# Designing a minibinder for a bacterial peptidyl-prolyl cis-trans isomerase

Target sequence: MKFIYRSVIVASLCATTIFTASNAQKVLMETDKGNIQIELDPENAPITCENFMRYVDQKKYDGAIFYRVVRLDNQPDNKVKIEVIQGGVKDDTTKNLPPIFHETTKITGLKHLKGTLSMARTAPGTADSEFFICVTDQQELDFGGKRNADGQGFAAFGKVISGMETVNKIQSGQTGSSEAAQTLKEPVKIIRMERIK

Starting binder sequence: MEDITEEDLYEALLEIFDGNEEAAKELLEILRDDFKEFSKQRKDRDALILLSQSLEIIKNALRYGLEKKKPPNNKNFRKIYEKLKKS

Folding the sequences together gives this model.
Amino acid sequence: MKFIYRSVIVASLCATTIFTASNAQKVLMETDKGNIQIELDPENAPITCENFMRYVDQKKYDGAIFYRVVRLDNQPDNKVKIEVIQGGVKDDTTKNLPPIFHETTKITGLKHLKGTLSMARTAPGTADSEFFICVTDQQELDFGGKRNADGQGFAAFGKVISGMETVNKIQSGQTGSSEAAQTLKEPVKIIRMERIK
Amino acid sequence: MEDITEEDLYEALLEIFDGNEEAAKELLEILRDDFKEFSKQRKDRDALILLSQSLEIIKNALRYGLEKKKPPNNKNFRKIYEKLKKS
């Protein structure tokens, strides 16, 4: 079995890998609530940025949604409070790409600050399309932070460079009750997401 | 499928860095604990493929920096960059 593992790893190294430049990449996110410009950090988070840009370039985020918002007043079951908005392709499984290796903030040197983009996930290594934006500084989402019991934090990969007012508008949306306390009653459409210079 | 061992990871890193043991050891040190956590969660063949592709992405980012003579600001990747520059 070890021989099989080595054979798989070696065979995968022969696969064609499309690598975009490691320079910062700006992206426009046009939403029903306004525009958000983001800047990715592929120099520090190359795996996560390449994945995100594959969704952008393949138009998979066009027509996606922000659907979950986390505020101080809607997380009664969590002792460690966070403030984020979350979006992605959600229930359209035909758009999902394979999940990615978990690029911890220990590896990347990034931190979860106001405006940071990061990947949502269940366990480490399960992130795919779902991302979130930090509304305020979120140090408990860093490696070693206490939001998740596994201690691995979340994979930060970029930041908002304009449009935090739009982020705040999305966070303020009406949510449901009980198990839907973080689910937007009116999801915010991501009209398009595209590279900008 | 059997768990990916640290030896399996090191062998992959050696292949990616064309036998550069110093660069492979530096990236292994950076990834050791995160790799153990990844391998506990993902034990299937697709996870092995994703891991290998992820390592290649890191290598290509470092090679791009070498080509442009632009050392990374990230302390972890800077160590690997310096080992690659000397080879």

All structures here, and all verdicts on whether binding rises, falls or holds steady, are computed rather than measured.

## Helix 3 and its flanking loops

Mutant 1. Is the binder with E56D and P72I better, worse or the same at binding the target?

Result: Far worse, by prediction. In the parent sequence (the best design so far), Glu56 in helix 3 only grazes target Leu13, and loop residue Pro72 grazes target Glu43. The mutant cannot be placed reliably on the target, which such faint contacts do not explain.

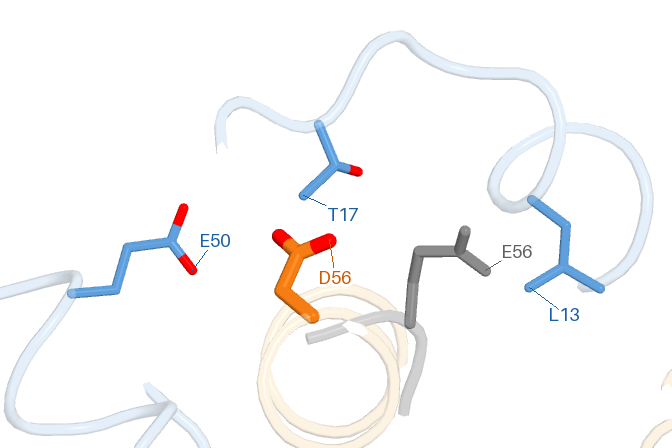
E56D laid onto the parent pose near target Leu13, Thr17 and Glu50, with the old side chain gray, the new one orange and target residues blue. The close-ups each come from a single predicted structure, whose polar contacts are dashed; the description keeps to bonds found in a majority of the models.

Mutant 2. In which direction do I58L and K70W shift affinity?

Result: Neither; predicted affinity is about unchanged. Binder Ile58 rests against target Ile47, whereas Leu58 just brushes target Pro46. In the loop, Trp70 trades the salt bridge from Lys70 to target Glu43 for packing against target Asn23. Binder Ala61 and Tyr64 lose target Pro46 and Ser22, respectively. The new packing may offset the losses, but the parent sequence stays.

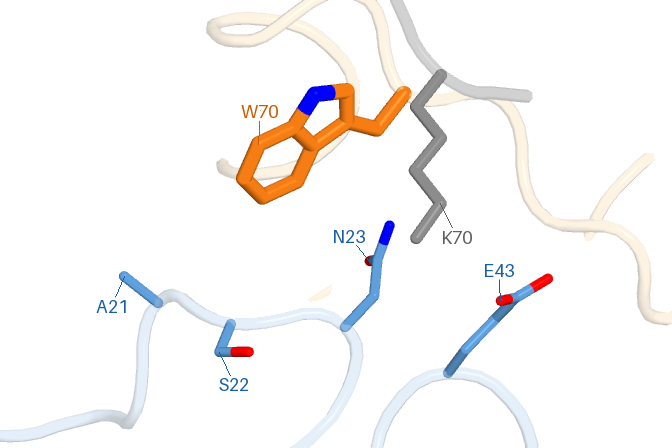
K70W beside target Ala21, Ser22, Asn23 and Glu43.

Mutant 3. Is binding lower or higher after I58G and Y64Q?

Result: Predicted binding is much lower. In the parent sequence, Ile58 meets target Ile47 and Tyr64 lies against target Ala21 and Ser22; the mutant has no dependable bound arrangement. Glycine removes a hydrophobic side chain and may loosen helix 3, though losing the tyrosine ring could also matter.

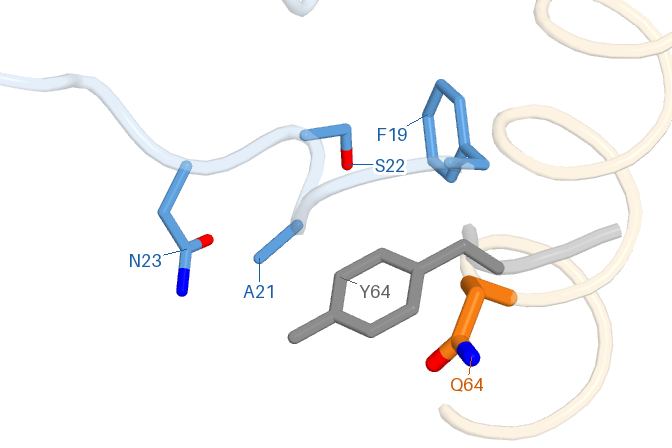
Y64Q laid onto the parent pose near target Phe19, Ala21, Ser22 and Asn23.

Mutant 4. Are R42Y and L50H harmful or helpful to the complex?

Result: Roughly neutral in the model, and neither is kept. Binder Tyr42 preserves the hydrogen bond that Arg42 makes to the backbone of target Gly125, and adds packing there. Binder Leu50 covers target Pro98 and Pro99, while His50 retains Pro99 and hydrogen-bonds to its backbone. Elsewhere, binder Glu56 gains target Leu13, but the salt bridge from binder Lys70 and some packing disappear, so the changes may cancel.

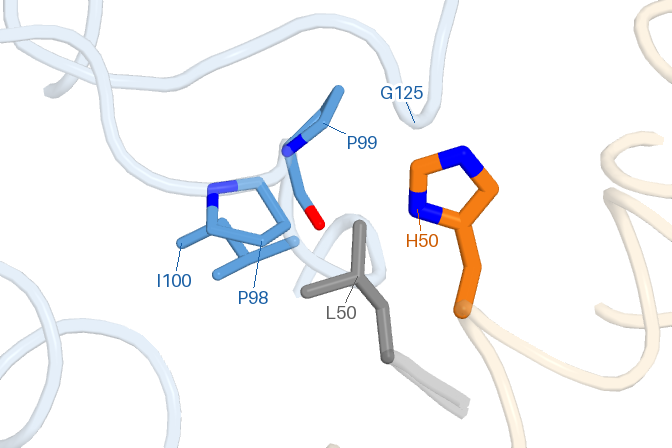
L50H with target Pro98, Pro99, Ile100 and Gly125.

## Helices 3 and 4, the loop between them and the N-terminus

Mutant 5. Does the mutant with E2Q and F77L bind better than, worse than or like the parent sequence?

Result: It is predicted to bind far worse. Binder Glu2 scarcely reaches target Met1, while Phe77 in helix 4 sits against target Asn44, Pro46 and Ile107. No trustworthy complex emerges for the mutant. Leucine may be too small to replace the ring, although the substitutions are not tested separately.

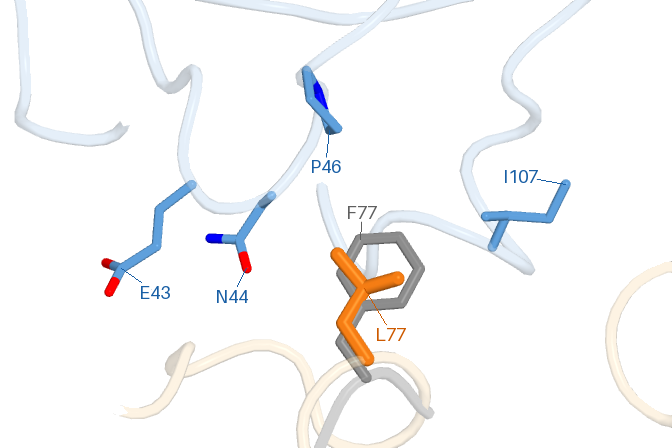
F77L among target Glu43, Asn44, Pro46 and Ile107.

Mutant 6. Which way do I49R and L50I move affinity?

Result: Sharply upward, by prediction, and both enter the parent sequence. In helix 3, Ile50 contacts target Pro99 and Ile100, where Leu50 contacts Pro98 and Pro99. Binder Arg49, like Ile49, only skims target Val8, and also brushes target Ile4. Binder Asp34 gains a salt bridge to target Lys106, while binder Lys70 loses its bridge and binder Ala61 leaves target Pro46. Isoleucine's branching may suit this nonpolar patch, but the credit belongs to the pair.

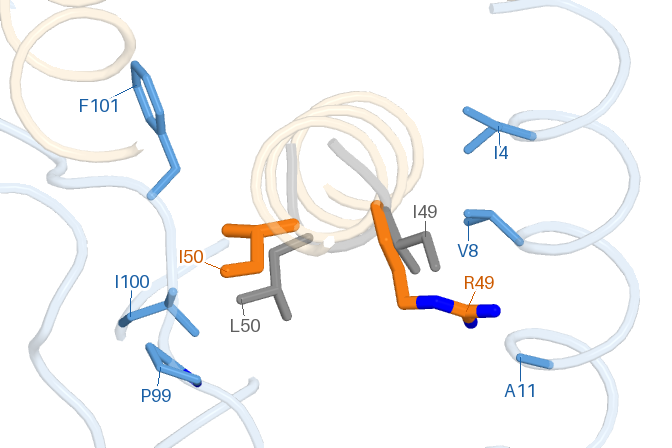
L50I and I49R, with the old binder laid onto the new pose, near target Ile4, Val8, Pro99, Ile100 and Phe101.

Mutant 7. Do S54N and F77Y leave binding lower or higher?

Result: Lower in the model, so the parent sequence stands. Binder residue 54 still meets target Ile47 and Phe101, and binder residue 77 still meets target Pro46 and Ile107. Binder Asn73 loses a backbone hydrogen bond to target Glu43. Asparagine may fit less easily than serine between hydrophobic side chains, but the contacts do not settle the cause.

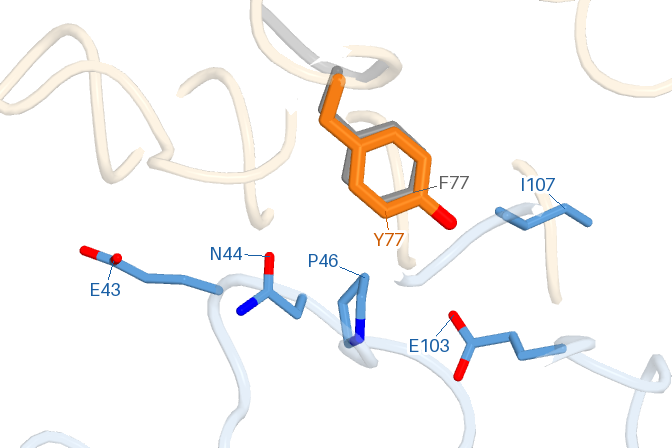
F77Y near target Asn44, Pro46, Glu103 and Ile107.

Mutant 8. Do N73L and N74Q help or harm the complex?

Result: They are predicted to harm it severely. In the parent loop, Asn73 makes a backbone hydrogen bond to target Glu43, and Asn74 bonds to target Asn44 and the backbone of Ile107 and Thr108. The mutant finds no convincing position on the target. Hydrogen bonds need precise geometry, so glutamine's extra length or a loop reshaped by leucine could disrupt them.

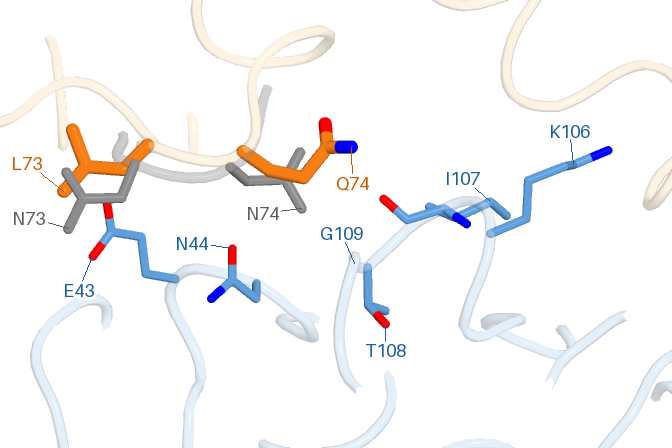
N73L and N74Q laid onto the parent pose near target Glu43, Asn44, Ile107 and Thr108.

## Helix 2

Mutant 9. Is D34I better, worse or the same for binding?

Result: Predicted binding is better, and D34I joins the parent sequence. Binder Asp34 forms a salt bridge with target Lys106 and touches Ile107. Ile34 instead nestles among target Phe101, His102, Thr104, Pro124 and Gln152, while binder Leu31 loses target Phe101. This lone substitution suggests that filling the partly hydrophobic site is worth more than the charge pair.

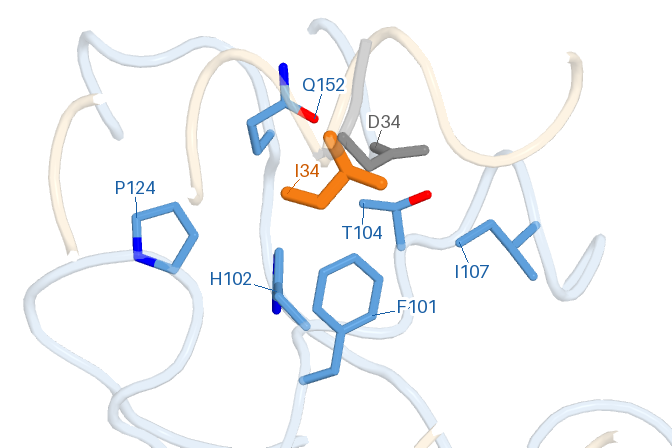
D34I, with the old binder laid onto the new pose, among target Phe101, His102, Thr104, Pro124 and Gln152.

## Along helix 3 and into the loop

Mutant 10. In which direction do Y64F and K70Y push affinity?

Result: Downward; expected affinity drops steeply. Neither Tyr64 nor Lys70 holds a steady target contact in the current parent sequence, yet the mutant's placement becomes uncertain. The contacts offer no explanation.

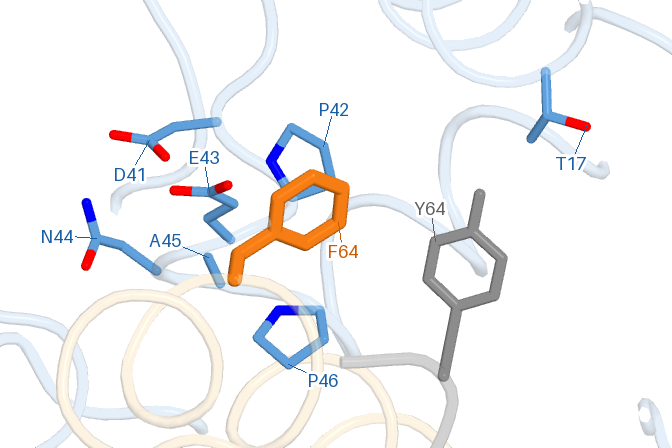
Y64F laid onto the parent pose near target Thr17, Pro42, Glu43 and Pro46.

Mutant 11. Is binding lower or higher after E67V?

Result: Much lower, as computed. Binder Glu67 has no lasting contact with the target, and the valine mutant yields no reliable complex. Valine favors helices less than glutamate does, so an indirect effect on helix 3 is possible.

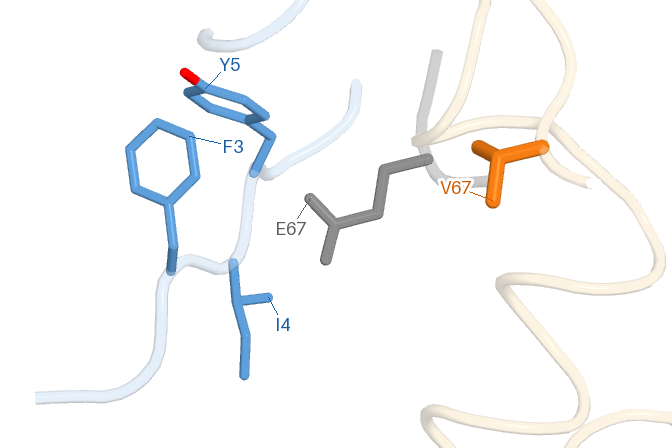
E67V laid onto the parent pose near target Phe3, Ile4 and Tyr5.

Mutant 12. Is I50K harmful or helpful?

Result: Very harmful to predicted binding. Binder Ile50 lies against target Pro99, Ile100 and Phe101, whereas Lys50 finds no steady partner. Binder Phe38, Gln41 and Ser54 also lose interactions with target Gly125, Pro124 and the Phe101 backbone, respectively, though binder Leu31 regains Phe101. This patch accommodates leucine, isoleucine and histidine, so lysine's charge and flexibility are the likely problem.

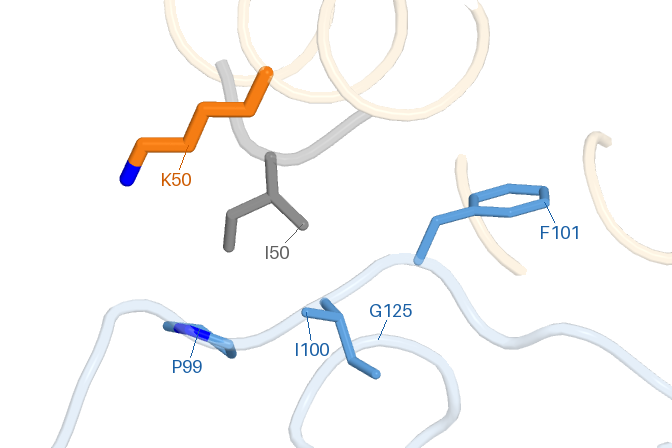
I50K beside target Pro99, Ile100, Phe101 and Gly125.

## Across the helices

Mutant 13. Is the mutant with A61F and F77Y better than, worse than or the same as the parent sequence?

Result: It is predicted to bind better, and both substitutions are kept. Binder Ala61 hardly reaches target Pro46, while Phe61 spreads across target Phe19, Ser22, Glu43 and Pro46. Binder Tyr77 keeps the ring's packing on target Pro46 and Ile107 and adds a hydrogen bond to target Glu103. Binder Tyr64 and Asn74 also gain packing, while Leu31 loses some. F77Y appears without that hydrogen bond in the poorer mutant 7, so any benefit it brings may depend on context.

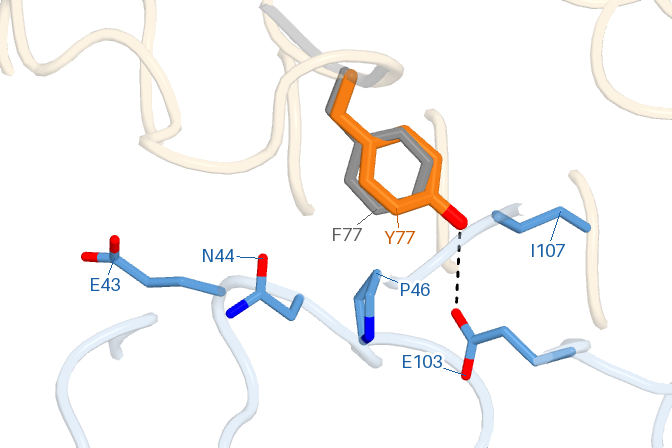
F77Y, with the old binder laid onto the new pose, near target Pro46, Glu103 and Ile107.

Mutant 14. Which way do E15N and I58S shift affinity?

Result: Downward, by prediction. In helix 1, Asn15 gives up the salt bridge between Glu15 and target Arg6. In helix 3, Ser58 only grazes target Ile47, against which Ile58 packs, and binder Ile57 and Tyr64 lose target Pro46 and Ala21, respectively. Lost charge and lost hydrophobic bulk may both contribute.

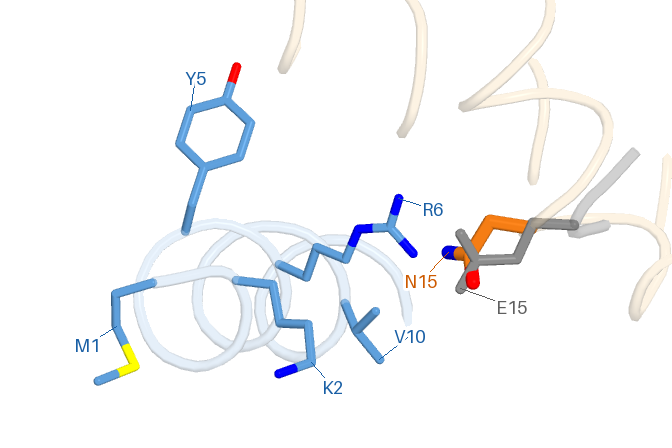
E15N near target Met1, Lys2, Tyr5, Arg6 and Val10.

Mutant 15. Is binding lower or higher with R42S and S54W?

Result: Modelled binding is far lower. Binder Ser42 lacks arginine's hydrogen bond to the target Gly125 backbone and merely brushes Pro124. Binder Trp54 still meets target Ile47 and Phe101 but lacks serine's bond to the Phe101 backbone. Bonds from binder Gln41 to target Asp150 and binder Tyr77 to target Glu103 also vanish, though binder Glu11 gains target Lys2. Serine may be too short at 42, and tryptophan too bulky at 54.

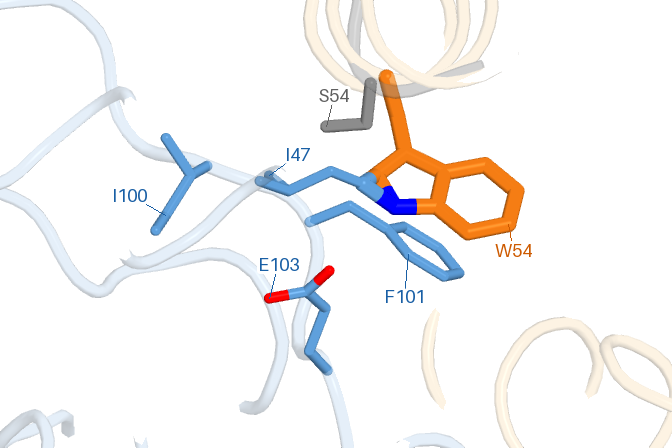
S54W beside target Ile47, Ile100, Phe101 and Glu103.

## The whole interface

The best design is mutant 13, which carries D34I, I49R, L50I, A61F and F77Y and is predicted to bind far better than the start.

Final sequence: MEDITEEDLYEALLEIFDGNEEAAKELLEILRDIFKEFSKQRKDRDALRILSQSLEIIKNFLRYGLEKKKPPNNKNYRKIYEKLKKS

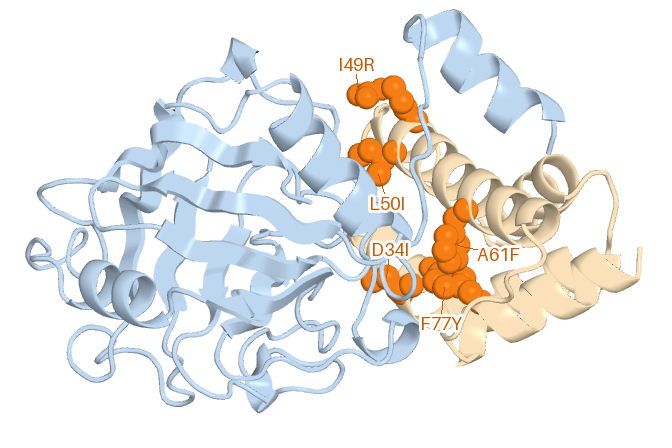
The final complex, with the target pale blue, the binder pale orange and side chains that differ from the start as orange spheres.

The predictions favor a binder that covers the target's nonpolar surface around Pro46, Ile47, Pro99 to Phe101, and Ile107. Isoleucine at binder position 34 has the most direct support. Ile50 (with Arg49) and aromatic rings at binder positions 61 and 77 are supported as pairs. Binder Ile30, Phe38, Leu51 and Ile57 add to this face, and position 58 appears to suit isoleucine or leucine.

They also favor keeping the binder's polar contacts: a small hydrogen-bonding serine at 54, asparagines at 73 and 74, glutamate at 15 opposite target Arg6, and a side chain at 42 long enough to reach target Gly125, such as arginine or tyrosine. These preferences are inferred from paired substitutions.

The clearest things to avoid in the binder are lysine at 50 and valine at 67. Glycine or serine at 58, larger residues at 54, leucine at 77 and replacements for Tyr64 all occur in pairs with poorer predicted binding. Even a position with no steady target contact may not be free to change.